Side-chain changes in a minibinder against a Helicobacter rhodanese domain-containing protein

The binder covers a surface of helices and neighboring loops on a rhodanese domain-containing protein from Helicobacter, where nonpolar, polar and charged side chains all lie close together. All structures and binding effects described here are computed, not measured.

Target sequence: MQLKGKNNLSLATPIYVNDLENQKFLIVDIRDEEDFKAAHIKDSIHLTSAQDVYQYAKSHQDEKILLVCYSGHTASVLGTHLIEAGCKNIYYFDDYFAHFELLGFLG

Starting sequence of the 79-residue minibinder: MLTREQKLEILQKFFQPDGLTAEETVDDVYDFMKKNGASNKEILTILGILYRDLEKYDDEMSRQKKKELKKMMKKVKKQ

In silico complex, binder last:
């Protein structure tokens, strides 16, 4: 089953639940620090500024960077900015964070 | 205990824009969980997860869904 893209105007690449199982991502959680500390995806890191995410993406150009926010919207907007800034390896989760908690991705 | 596929269906029912009201959406999610034998403990856990994920949003549908989730959680806790 494939969900339609919610944020189809982004220049970054949208990722859905079914895509996670056959690809490896470096996961960047851009939610509020309090929510990250309470629960987050296993092995994900917390970065909230566009500059920090940009530097991280530049430092890991051989990896796929998956941006994760609450609903996909903020991640899609940041993804566009990062692509416009010259990053090429930017992906975002185009659905709600609840998917990770219900499906057992949290660590 | 709900399966992975049933949890995916819960997420689809709760977040898909399909013309349902917030009350209808929450009722459908609850009925689906009951139909598939979820315990009240599992139901409360899932409803709480959905509520927390909506907590940061102020749009009208999100406010209505939060209200309906809270009502359903209180109902289930009394059982």
């Amino acid at each position: 089953m494939q969900l339609k893209g919610k944020n189809n105007l982004s220049l970054a690449t949208p990722i859905y639940v079914n895509d996670l199982e056959n690809q490896k991502f470096l996961i960047v959680d851009i939610r509020d620090e309090e929510d990250f500390k309470a629960a987050h995806i296993k092995d994900s890191i917390h970065l909230t500024s566009a500059q920090d995410v940009y530097q991280y993406a530049k430092s890991h150009q051989d990896e796929k960077i998956l941006l994760v926010c609450y609903s996909g919207h903020t991640a899609s907007v940041l993804g566009t900015h990062l692509i416009e800034a010259g990053c090429k390896n930017i992906y975002y989760f185009d659905d709600y964070f609840a998917h990770f908690e219900l499906l057992g991705f949290l660590g | 205990m709900l399966t992975r596929e049933q949890k995916l269906e819960i997420l689809q029912k709760f977040f898909q824009p399909d013309g349902l009201t917030a009350e209808e959406t929450v009722d459908d999610v609850y009925d689906f969980m009951k139909k598939n034998g979820a315990s009240n403990k599992e139901i409360l856990t899932i409803l709480g997860i959905l509520y927390r994920d909506l907590e940061k949003y102020d749009d009208e549908m999100s406010r209505q869904k939060k209200k309906e989730l809270k009502k359903m959680m209180k109902k289930v806790k009394k059982q």

The variants form a ranked series. Each is made from the best design so far, called the baseline, and compared with it.

Trial 1 makes the change I49R in the binder's third helix and is predicted to impair binding. A branched hydrocarbon gives way to a long, positively charged side chain. Neither the start nor the variant can be placed reliably on the target, so contacts cannot explain the result.

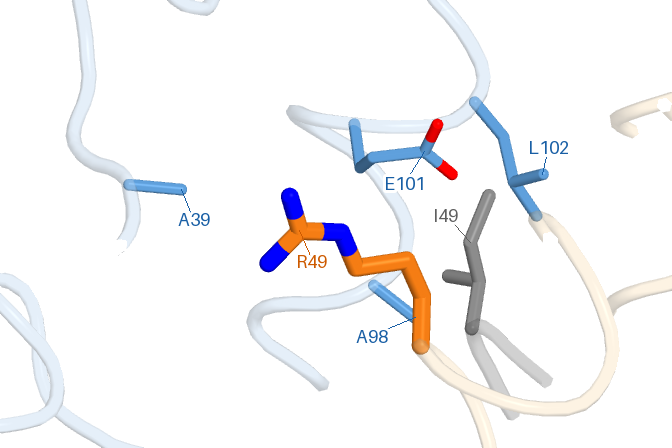
The binder's I49R is shown with the old side chain in gray, the new one in orange, and target residues Ala39, Ala98, Glu101 and Leu102 in blue. Each close-up shows one of several predicted models, with close polar atoms joined by dashes; only those that persist from model to model count as bonds in the text.

In trial 2, R4V in the first helix is computed to be unfavorable. Valine removes a charge and generally suits helices less well than arginine, but with the binding arrangement still uncertain, the cause is unclear. The start remains the baseline.

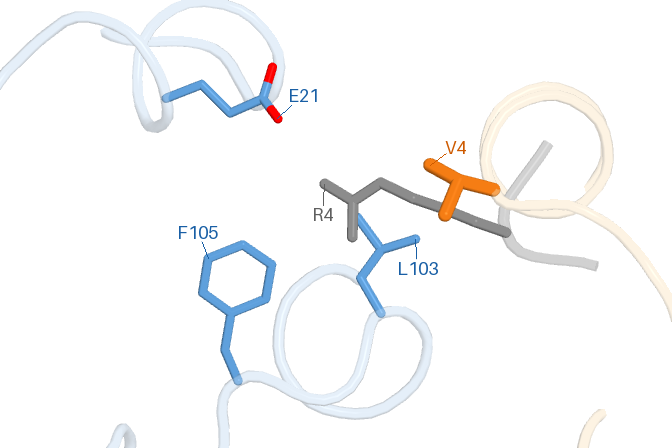
R4V is shown with target Glu21, Leu103 and Phe105.

Trial 3 combines two loop changes, D18E and Y57F, and is predicted to improve binding greatly. The binder now takes a well-defined position. Its Phe57 rests against target Tyr70, Ser71 and Tyr96, a plausible home for an aromatic ring, while its Glu18 makes no lasting contact. Neither change is tested alone, so the credit cannot be divided. Both are carried forward.

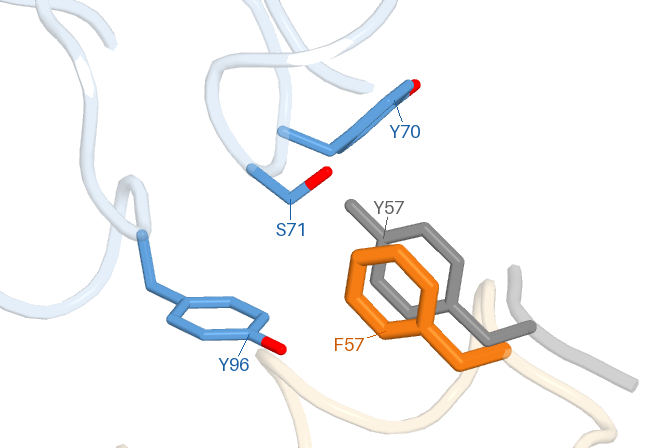
Y57F is shown with target Tyr70, Ser71 and Tyr96.

Trial 4 places L8E in the first helix, and the computed effect is unfavorable. Binder Leu8 touches target Val17 and Leu103, whereas glutamate keeps only Leu103. A carboxylate prefers water and probably suits these nonpolar neighbors poorly.

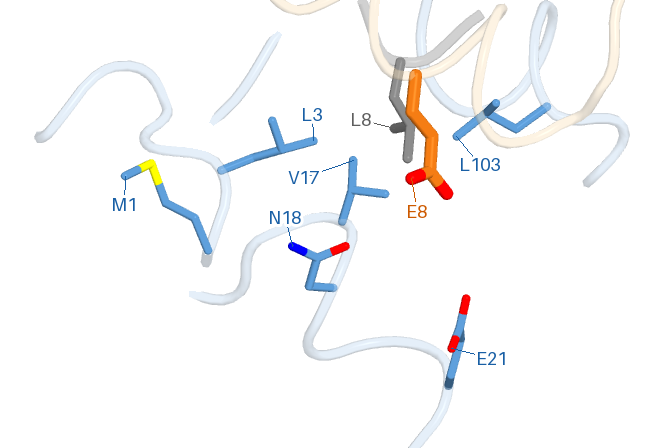
L8E is shown with target residues including Val17 and Leu103.

F15W, the first-helix change of trial 5, is predicted to impair binding severely. Binder Phe15 lies against target Tyr96, Ala98 and His99, but tryptophan meets only Tyr96. Binder Leu11, Gln16 and Ile46 also lose contacts, suggesting that the larger ring pushes the partners out of alignment.

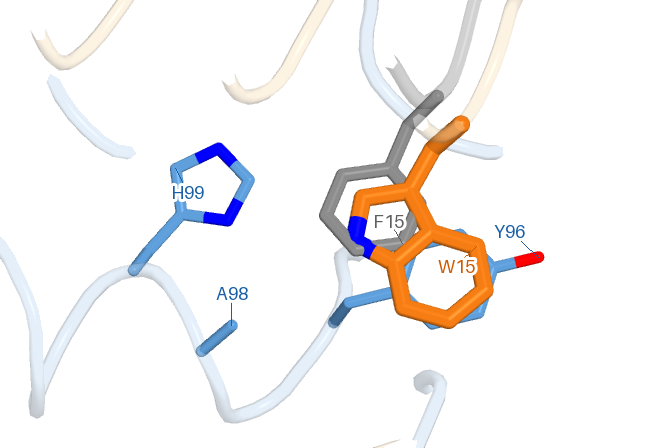
F15W is shown with target Tyr96, Ala98 and His99.

Trial 6 tests I49A in the third helix, which is computed to be unfavorable. Isoleucine spans target Glu101 and Leu102, while alanine reaches only Glu101. Binder Lys7 and Ile46 lose touch with target Leu102 as well, so the bulk of binder Ile49 may help seat both helices around that leucine.

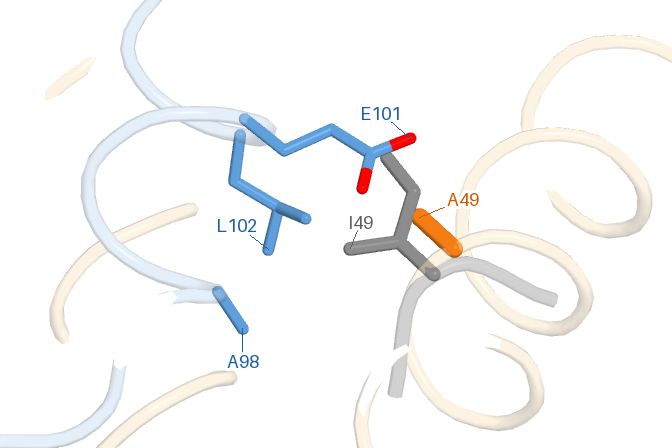
I49A is shown with target Ala98, Glu101 and Leu102.

With L11F in the first helix, trial 7 is predicted to impair binding greatly. Binder Leu11 nestles among target Ala98, His99, Leu102 and Leu103, but the variant can no longer be positioned with confidence. A rigid ring may not fit that space, though there are no reliable new contacts to confirm this.

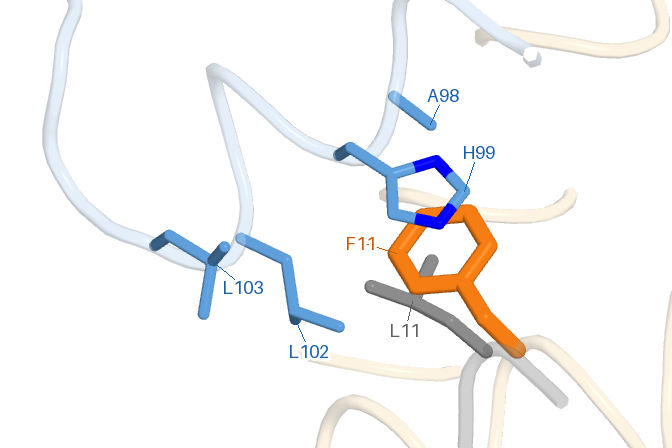
L11F is shown with target Ala98, His99, Leu102 and Leu103.

Trial 8 brings I46Y to the third helix and is computed to be unfavorable. Both side chains touch target Leu102. Binder Lys7 and Ile10 gain contacts, while binder Gln16 loses its hydrogen bond to the backbone of target Lys4. The ring may shift the binder, and added contacts need not mean a better fit.

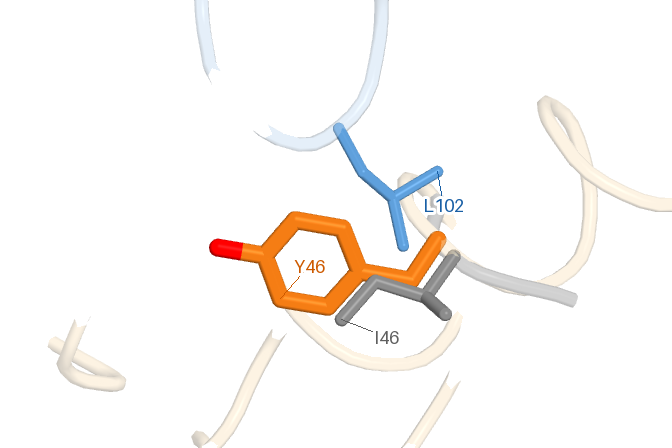
I46Y is shown with target Leu102.

In trial 9, I46V at the same position is predicted to improve binding. Valine is one carbon smaller and still touches target Leu102. The contacts do not explain the gain, although the order of valine, isoleucine and tyrosine suggests limited room. Val46 joins the baseline.

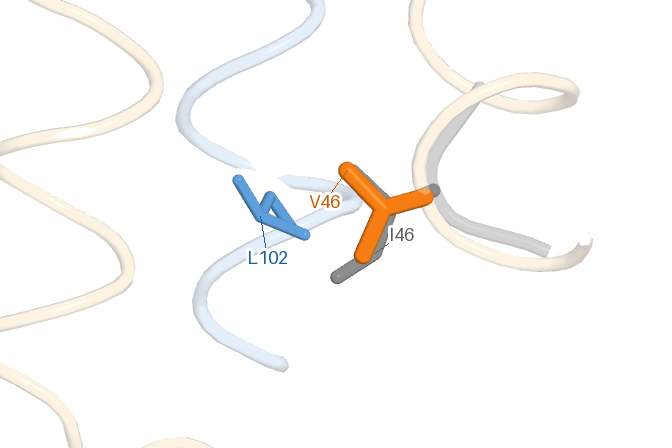
I46V is shown with target Leu102.

Trial 10 makes D53S, also in the third helix, and is computed to be favorable. Aspartate touches target Ala98 and hydrogen bonds to its backbone, whereas serine only grazes target Tyr96 and Ala98. Binder Ile49 now reaches that alanine. Removing a charge beside a largely nonpolar patch may outweigh the lost bond, and Ser53 is kept.

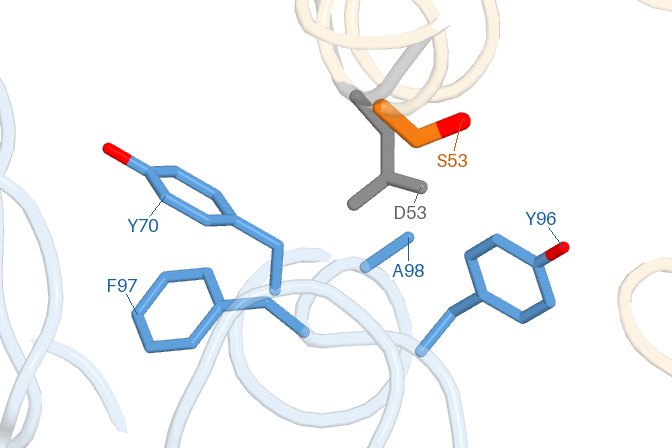
D53S is shown with target Tyr70, Tyr96, Phe97 and Ala98.

Q16Y, in the loop after the first helix, is predicted in trial 11 to improve binding greatly. Glutamine touches target Lys4 and hydrogen bonds to the target backbone at Lys4 and Gly5. Tyrosine lies along target Lys4, Gly5 and Asp95, hydrogen bonding to Asp95 and the backbone of Lys6. Binder Gln12 takes over the backbone bond to target Lys4. A broad ring with a polar tip seems to suit these loops, even though binder Leu11 parts from target Leu103, and binder Ile49 from target Ala98. Tyr16 enters the baseline.

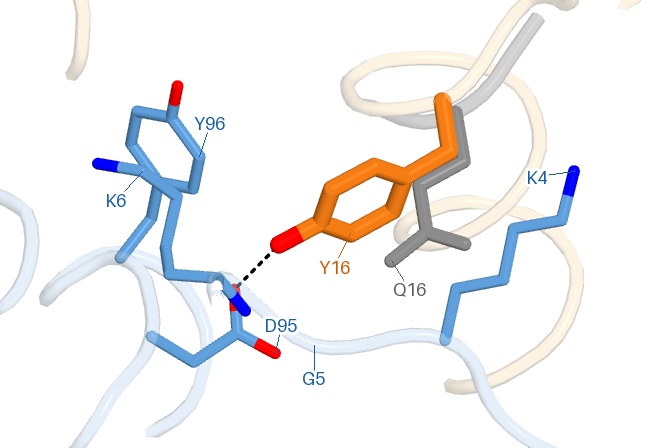
Q16Y is shown with target Lys4, Gly5, Lys6 and Asp95.

Trial 12 pairs Y16I with the third-helix change R52Y and is computed to be strongly unfavorable. Isoleucine touches only target Leu3, giving up the tyrosine's hydrogen bonds. At binder position 52, a salt bridge with target Glu101 is traded for a hydrogen bond to target Asp35. Binder Arg4 and Gln12 also lose contacts, and either change could be responsible.

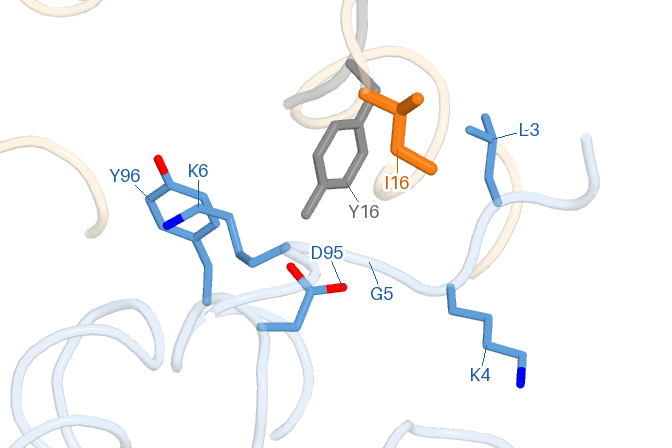
Y16I is shown with target residues including Leu3, Lys4 and Asp95.

Trial 13 makes Y16L alone, which is predicted to impair binding severely. Leucine merely brushes target Lys4, and its side chain cannot hydrogen bond to target Lys6 or Asp95. Nonpolar bulk alone appears insufficient at this loop position.

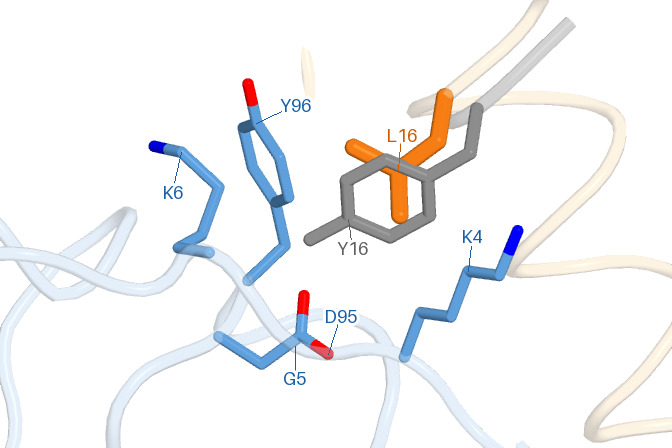
Y16L is shown with target Lys4, Gly5, Lys6 and Asp95.

In trial 14, R4Y in the first helix leaves predicted binding about the same. Binder Arg4 hydrogen bonds to target Asn18 and forms a salt bridge with target Glu21. Tyrosine instead leans on target Leu103, which binder Leu11 also regains. The polar losses and nonpolar gains may cancel, and the baseline keeps Arg4.

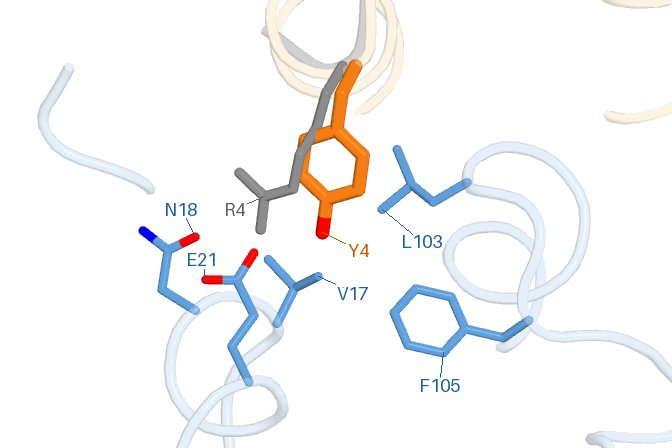
R4Y is shown with target residues including Asn18, Glu21 and Leu103.

Trial 15 combines K7L and F15V in the first helix, with a strongly unfavorable computed effect. Leucine preserves the lysine's contacts with target Leu102 and Leu103. Valine keeps target Tyr96 but loses Ala98, and binder Gln12 and Tyr16 let go of target Lys4. The pattern points toward the missing ring, though neither change is isolated.

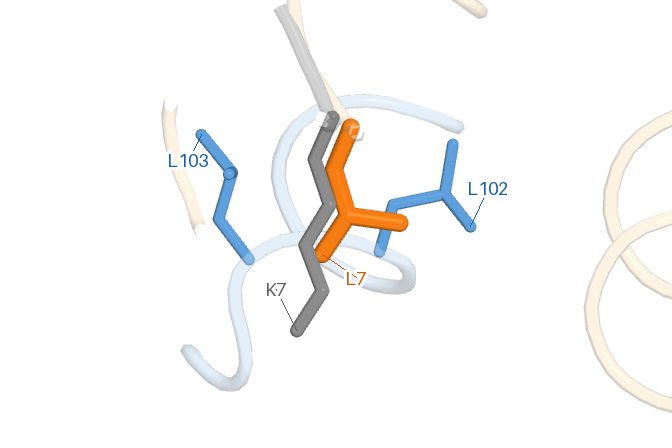
K7L is shown with target Leu102 and Leu103.

L11N, the first-helix change of trial 16, is predicted to impair binding greatly. Asparagine touches and hydrogen bonds to target His99 but gives up leucine's contacts with target Ala98 and Leu102. Together with L11F, this suggests that the site needs both leucine's shape and its nonpolar character.

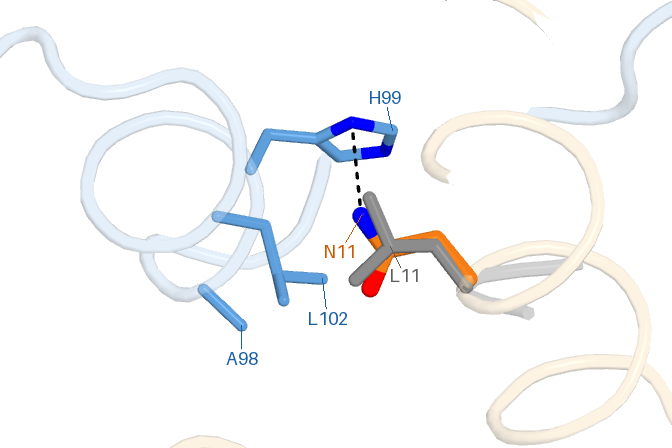
L11N is shown with target Ala98, His99 and Leu102.

Trial 17 makes the loop changes Y16T and E18R and is computed to be strongly unfavorable. Neither new residue holds a contact with the target. The tyrosine's network disappears, as does the salt bridge that binder Glu18 forms with target Lys4 in this baseline. Threonine is probably too short, and arginine may repel the lysine, but their effects cannot be separated.

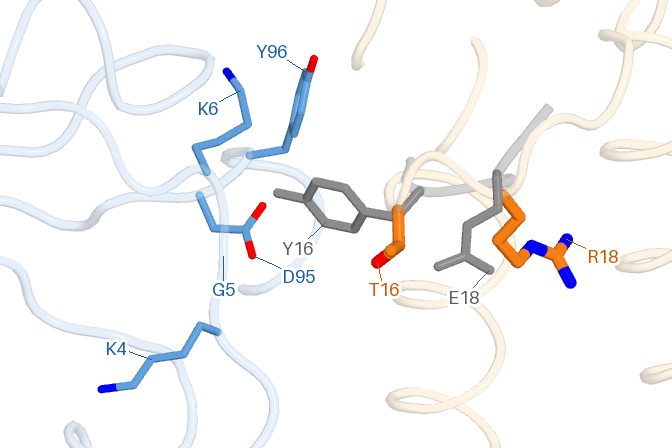
Y16T and E18R are shown with target Lys4, Gly5, Lys6 and Asp95.

The best design overall carries Q16Y, D18E, I46V, D53S and Y57F, and is predicted to bind far better than the start.

Final sequence: MLTREQKLEILQKFFYPEGLTAEETVDDVYDFMKKNGASNKEILTVLGILYRSLEKFDDEMSRQKKKELKKMMKKVKKQ

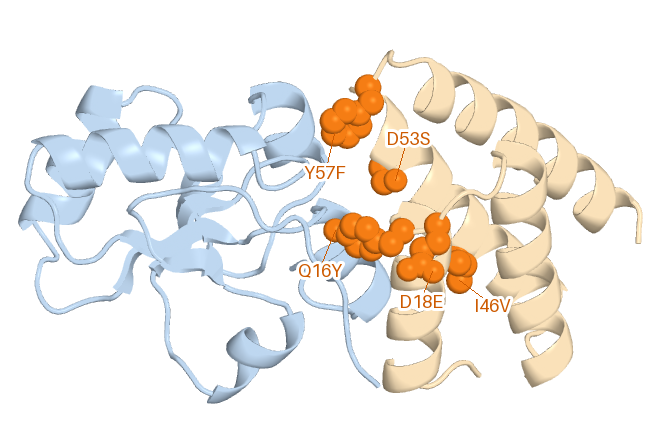
The final complex is shown with the target in pale blue, the binder in pale orange, and side chains that differ from the start as orange spheres.

The predictions favor a binder that covers target Ala98, Leu102, Leu103 and their neighbors with closely sized nonpolar side chains: leucine at binder positions 8 and 11, phenylalanine at 15, valine at 46 and isoleucine at 49. Nearby, a small neutral serine is preferred to aspartate at 53. On the target's loops, they favor tyrosine at binder position 16, linking target Lys6 and Asp95, and the jointly tested binder pair Glu18 and Phe57. Binder Arg4, Arg52 and Lys56 meet acidic target residues, although tyrosine serves about as well at 4.

The predictions argue against charge at binder positions 8 and 49, larger side chains at 11, 15 and 46, a polar amide at 11, trimming 49 to alanine, and replacing the tyrosine at 16 with an aliphatic side chain.